How can a small helical protein grip a surface where greasy side chains lie among charged ones and exposed backbone? Covering nonpolar groups is generally favorable, but polar groups that lose their water need new partners. The target here, a bacterial TerB family tellurite resistance protein, poses this problem to a 72-residue minibinder. All structures and binding effects below are computed predictions, not measurements.

Target: MDKFQAIFEILYFMAAVDGDVDPREIDVINTFLDANYGNVNFDAREVAASLMTLTADGMVEELTRAAIAFKNSSTAKDRTTVLDFALQLIAADGRITESERKLFLILGSLWNIDMPSYLASKGL

Starting binder: PSRRVRQVKTKLEAIELAGRKRGLSRAQIVRRQIAQIQEDIAELEEEGDSPEDLATVRQMLVEARAELKAAQ

The predicted pose of the binder on its target:
């Protein structure tokens, strides 16, 4: 899986876990990728359409695939940059849902990050 | 605009979108954007390597404060 598609999928699942993803959310994720990495080689709307068809188990499996692909192609700073942006995208009122927290914990386990400590440092 | 300025603008757009999704008022959204801009200014000051980016982001703070005043 391409590194930038992996980032897109991770952020998409964070935005999608508690409901539908607004087309503006897709556009903001694409703008984040462009501002931080430039030239991305995937169709975000086509990827989002494919992800919308997944079951709950399928979503967890795909998140895991994307998280491993990104771990293998990124630095610790890259992973922190993505986590920080995920919080800006979903934690508007200084809170995250239990479902969102579980996704962060999955990422922490896969990336060997003390996720409770990271979230606590952000007031979560 | 520089890469760093584009990164700041993208964070502000994310804050606006998340705030609208959560039903925050315009003033609440702009207050959160101001807090983010202040954090970015502090990082740029500590780095000390781009006075142009710092000046641009400081102008964004001025504009955000004016927007907060208009929204109250």
């Amino acid at each position: 899986m391409d590194k930038f598609q992996a980032i897109f999928e991770i952020l998409y699942f964070m935005a999608a876990v508690d409901g539908d993803v607004d087309p503006r959310e897709i556009d903001v994720i694409n703008t984040f990728l462009d501002a931080n990495y430039g030239n991305v080689n995937f169709d975000a709307r086509e990827v989002a359409a494919s992800l919308m068809t997944l079951t709950a188990d399928g979503m967890v499996e795909e998140l895991t695939r994307a998280a491993i692909a990104f771990k293998n192609s990124s630095t610790a700073k890259d992973r922190t940059t993505v986590l920080d942006f995920a919080l800006q995208l979903i934690a508007a009122d200084g809170r995250i849902t239990e479902s969102e927290r579980k996704l962060f914990l999955i990422l922490g386990s896969l990336w060997n990050i003390d996720m409770p400590s990271y979230l606590a440092s952000k007031g979560l | 605009p520089s890469r760093r300025v584009r990164q700041v603008k993208t964070k502000l757009e994310a804050i606006e979108l998340a705030g609208r999704k959560r039903g925050l008022s315009r003033a609440q959204i702009v207050r959160r954007q101001i807090a983010q801009i202040q954090e970015d200014i502090a990082e740029l000051e500590e780095e000390g390597d781009s006075p142009e980016d710092l000046a641009t982001v400081r102008q964004m703070l001025v504009e955000a404060r004016a927007e907060l005043k208009a929204a109250q």

Each mutation is made in the binder and judged against the best design so far.

## Trial 1: R22K

Does R22K make the association less stable? No, predicted stability is about the same. In the binder's first helix, R22 hydrogen-bonds to the target's I90 backbone and forms salt bridges with D93 and E100. Lysine trades the E100 bridge for a bond to the R95 backbone, apparently an even exchange. Arginine stays.

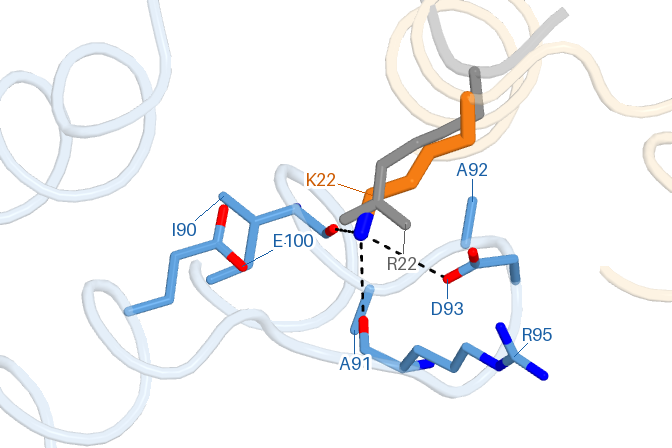
R22K near target I90, D93, R95 and E100, with the old side chain gray, the new one orange and target residues blue. Only one of the repeated predictions is pictured each time, with dashes for its possible hydrogen bonds; some don't hold up in repeat predictions, and the text doesn't count them.

## Trial 2: A18F

Does A18F strengthen binding? No, predicted binding is far weaker. This first-helix alanine rests against target L89 and A92. The variant cannot be placed reliably, perhaps because a phenyl ring overfills a space suited to a methyl group.

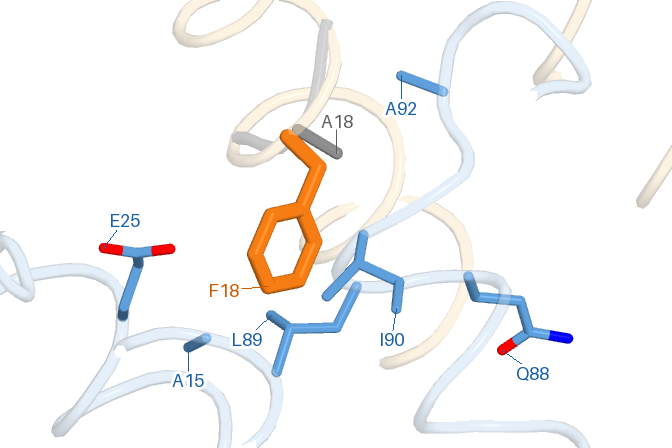
A18F laid onto the earlier pose, near target L89 and A92.

## Trial 3: R32E

Could R32E weaken the interaction? Unlikely; it is predicted to strengthen it. In the second helix, R32 touches target A92 and D93 and hydrogen-bonds to the A92 backbone. Glutamate bonds to the D93 backbone instead. Binder R22 gains contact with A92 but loses its D93 salt bridge, while binder A18 leaves A92. These shifts do not clearly explain the gain. R32E is carried forward.

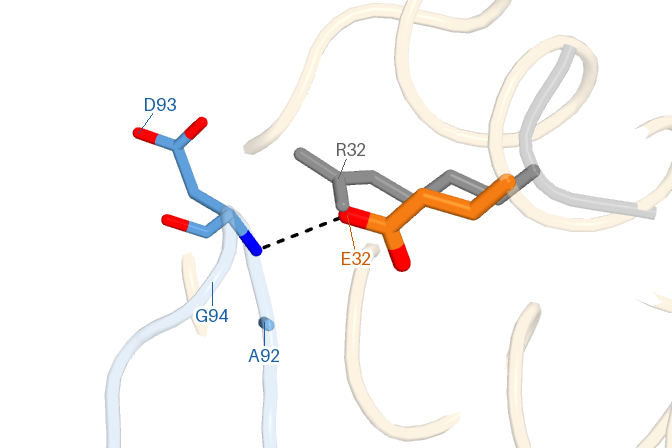
R32E beside target A92, D93 and G94.

## Trial 4: L24Y

Is L24Y tolerated without loss of affinity? No, predicted affinity drops sharply. L24, in the loop after the binder's first helix, lies against target A92 and D93. With tyrosine no dependable binding arrangement emerges; a rigid ring may fit here less well than leucine.

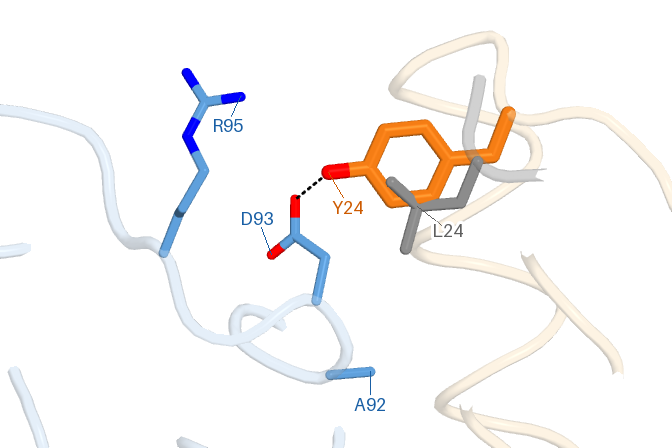
L24Y near target A92, D93 and R95.

## Trial 5: K21F

With K21F, would the binder hold on more firmly? No, much less firmly, by prediction. From the first helix, K21 forms a salt bridge with target E25 and hydrogen-bonds to the backbone of target A15 and D20. Phenylalanine can do neither, which probably explains why the modelled complex becomes uncertain.

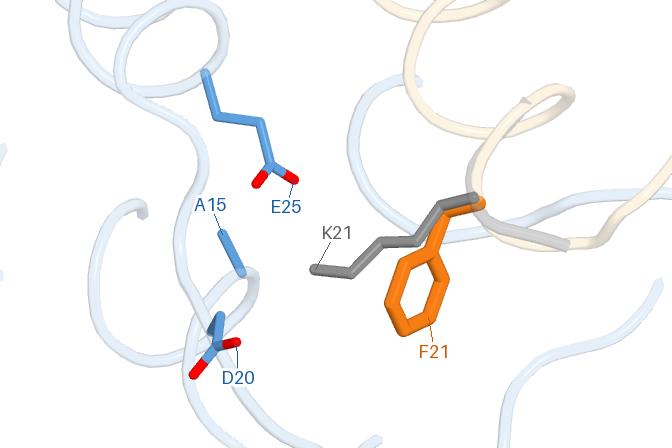
K21F laid onto the earlier pose, near target A15, D20 and E25.

## Trial 6: E13M

Would swapping in E13M be an upgrade for binding? No, it is a large predicted downgrade. E13, in the first helix, leans on target V28. Methionine seems a natural partner for valine, yet the variant has no reliable placement, and that contact does not explain why.

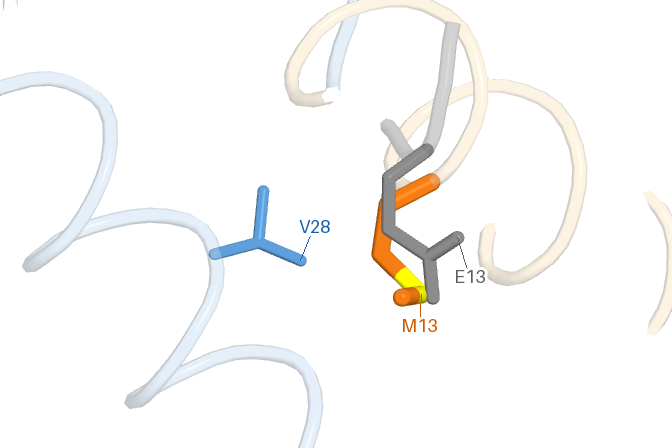
E13M beside target V28.

## Trial 7: T10V

Does T10V make the association less stable? No, it is predicted to become far more stable. T10, in the first helix, sits against target T31, F32 and F85. Valine keeps these neighbors and adds V28. It has threonine's shape with a methyl replacing the hydroxyl, which likely suits this largely nonpolar patch. T10V joins R32E in the best design so far.

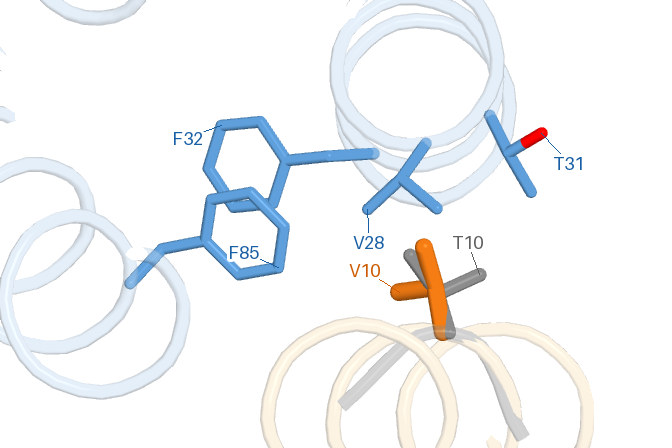
T10V among target V28, T31, F32 and F85.

## Trial 8: V10D

Does V10D strengthen binding? No, predicted binding is much weaker, with no trustworthy model of the complex. Aspartate would bring a charge to the patch of target V28, T31, F32 and F85, probably shedding water without finding a partner. Valine stays.

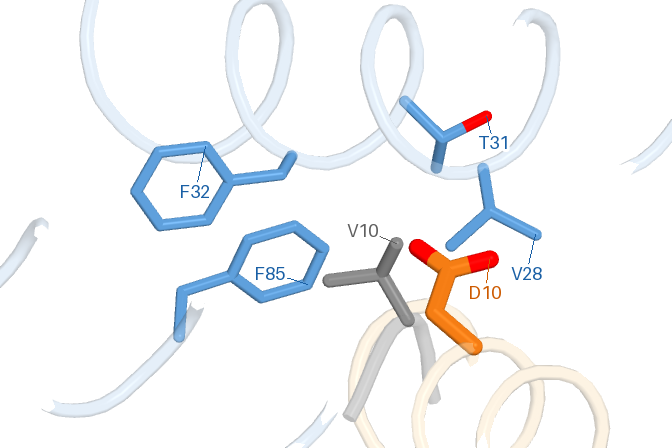
V10D among target V28, T31, F32 and F85.

## Trial 9: L17F

Could L17F weaken the interaction? Yes, it is predicted to weaken it greatly. The first-helix leucine nestles against target R24, E25 and V28. Phenylalanine leaves the binder's position uncertain, perhaps because its broad ring cannot fit the same space.

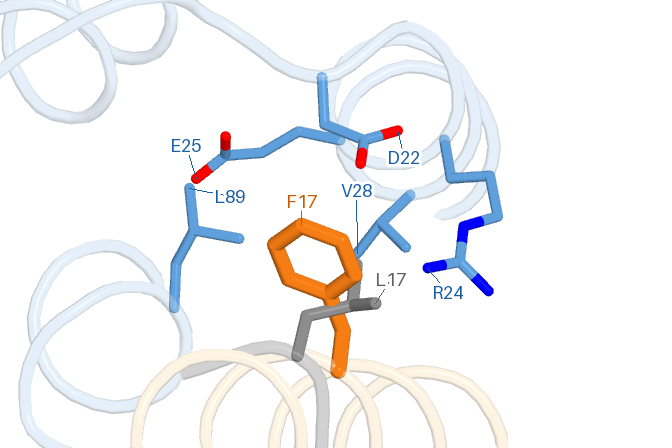
L17F near target R24, E25, V28 and L89.

## Trial 10: L24F

Is L24F tolerated without loss of affinity? No, much predicted affinity is lost. Phenylalanine touches target A92 and D93 just as leucine does, so the contacts do not explain the drop. It does suggest that tyrosine's hydroxyl was not the only difficulty at this loop position.

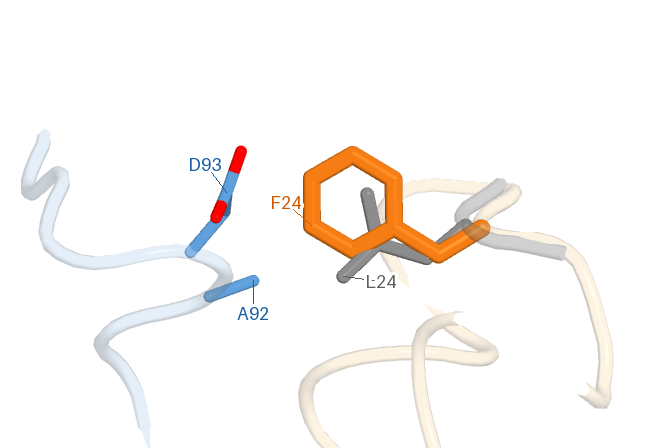
L24F beside target A92 and D93.

## Trial 11: L17K

With L17K, would the binder hold on more firmly? No, the predicted hold is far looser, and its geometry unclear. Lysine might reach target E25, but it would also put positive charge near target R24 and lose leucine's branched surface against V28. Together with L17F, this suggests that both shape and nonpolar character matter.

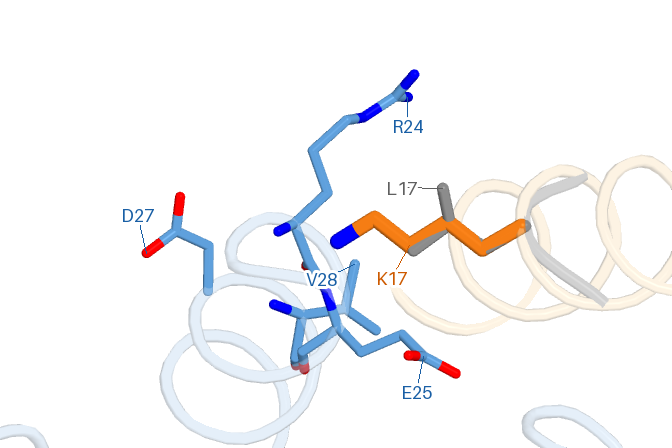
L17K laid onto the earlier pose, near target R24, E25 and V28.

## Trial 12: R20K

Would swapping in R20K be an upgrade? No, the prediction is more of a wash. R20, in the first helix, lies near the target's positive R24. Lysine keeps the same charge there, so any repulsion presumably remains. Arginine stays.

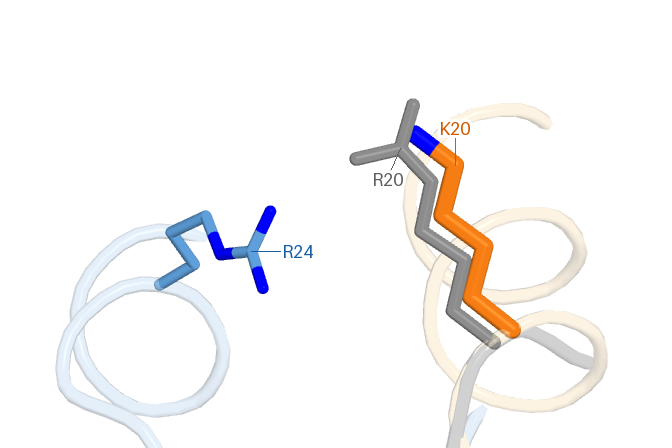
R20K near target R24.

## Trial 13: R22K

Does R22K, now alongside R32E and T10V, make the association less stable? No, it is predicted to become more stable. Lysine keeps arginine's bond to the target's I90 backbone, contact with A92 and salt bridge with E100, but loses a bond to the R95 backbone. Neighboring binder K21 gains a hydrogen bond to the target's D20 backbone, which may account for the benefit. Since the same mutation made little difference in trial 1, its value seems to depend on the rest of the binder. It is carried forward.

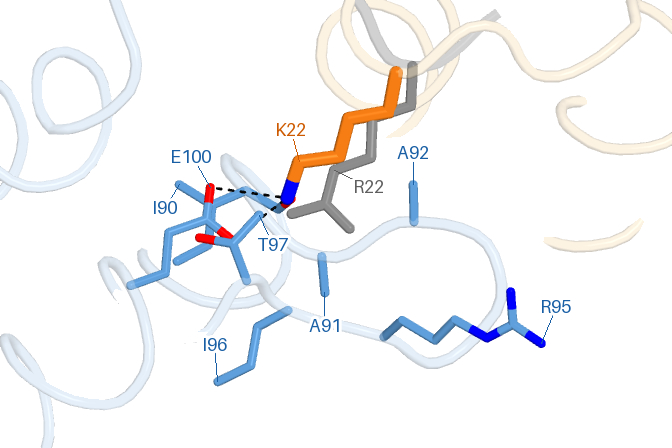
R22K near target I90, A92, R95 and E100.

## Trial 14: K21D

Does K21D strengthen binding? No, predicted binding falls steeply, and no convincing complex emerges. Aspartate cannot donate lysine's hydrogen bonds to the backbone of target A15 and D20, and it would face E25 with a like charge. As with K21F, the likely cause is loss of the long, positive side chain.

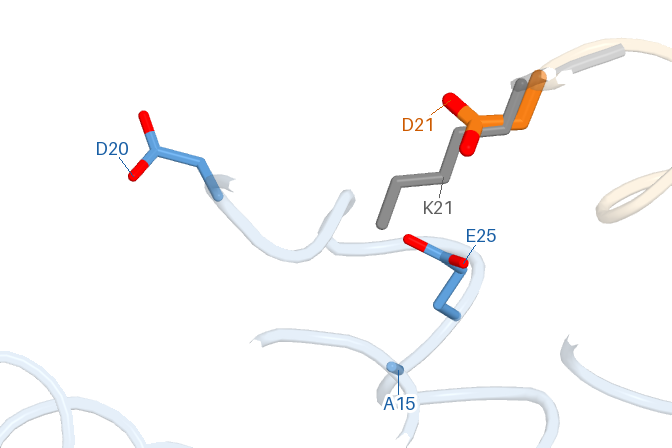
K21D near target A15, D20 and E25.

## Trial 15: Q36N

Could Q36N weaken the interaction? Unlikely; it is predicted to stay similar. Q36, in the second helix, hydrogen-bonds to target Q88, which the shorter asparagine only grazes. That bond apparently contributes little. Glutamine stays.

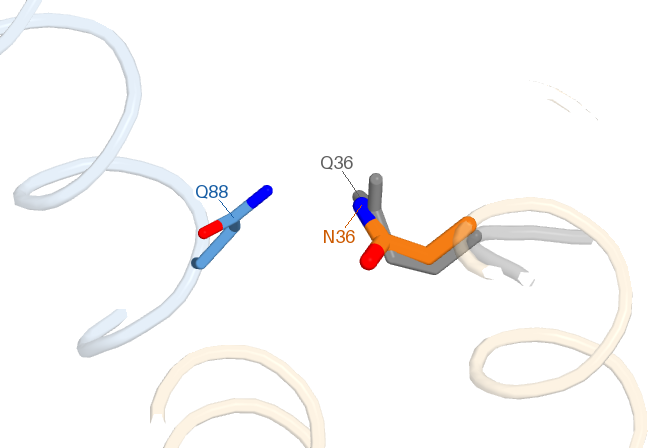
Q36N near target Q88.

## Trial 16: A18E

Is A18E tolerated without loss of affinity? No, the predicted loss is large. Alanine now touches target I90; glutamate also reaches L89 and A92 but brings its charge near E25. Binder K22 shifts from target A92 to a salt bridge with D93, and binder K21 loses its backbone bonds to target A15 and D20. Repulsion and crowding probably outweigh the added contacts.

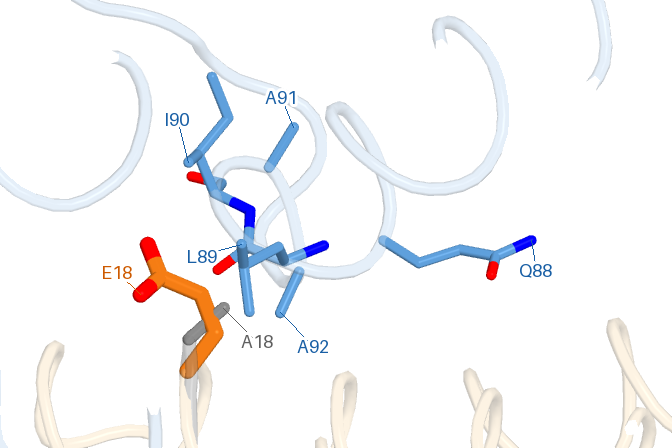
A18E near target L89, I90 and A92.

## Trial 17: R6H

With R6H, would the binder hold on more firmly? No, it is predicted to hold far less firmly. R6, early in the first helix, now only brushes target D34 and A35, and histidine brushes A35 alone. Losing positive charge near D34 may matter, but such faint contacts hardly explain so large a drop.

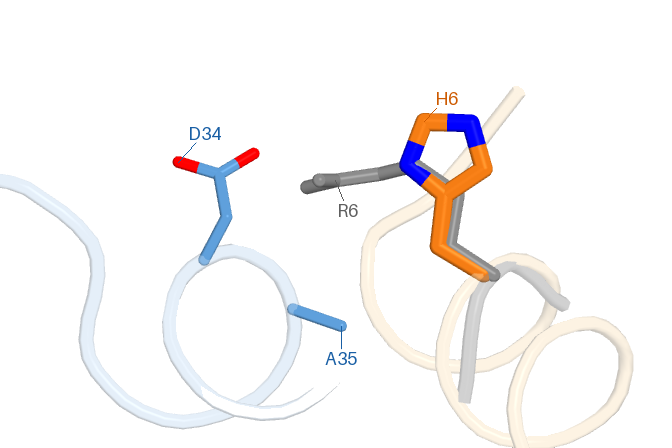
R6H near target D34 and A35.

## What this target wants

The best design overall combines T10V, R22K and R32E. It is predicted to bind far better than the starting design, with a confidently modelled interface.

Final binder: PSRRVRQVKVKLEAIELAGRKKGLSRAQIVREQIAQIQEDIAELEEEGDSPEDLATVRQMLVEARAELKAAQ

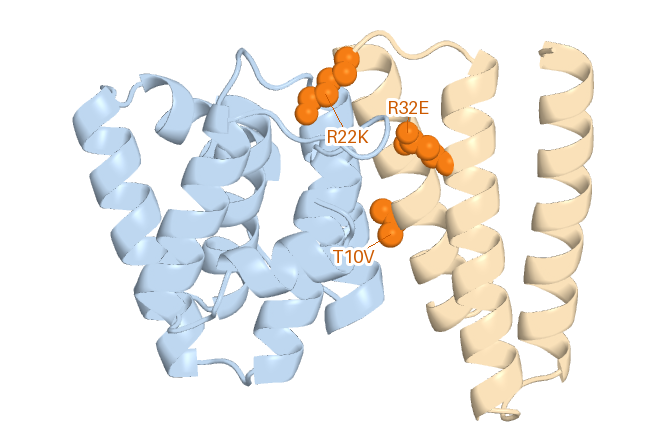
The final complex, with the target pale blue, the binder pale orange and side chains that differ from the start as orange spheres.

The predictions favor a first helix with closely fitting nonpolar side chains: valine at 10 against target V28, T31, F32 and F85, leucine at 17 against V28, and a small alanine at 18 beside I90. They favor lysines at 21 and 22, pairing with target E25 and E100 and bonding to exposed backbone. Along the target's A92–D93 loop, they prefer leucine at binder position 24 and glutamate at 32.

Binder R3, Q7, K11, A14 and I15 also meet the target but are untested. Conservative changes at 20 and 36 matter little, whereas E13 and R6 are worth keeping for reasons that remain unclear. The predictions argue against aromatic rings at 17, 18, 21 and 24, acidic side chains at 10, 18 and 21, and lysine at 17.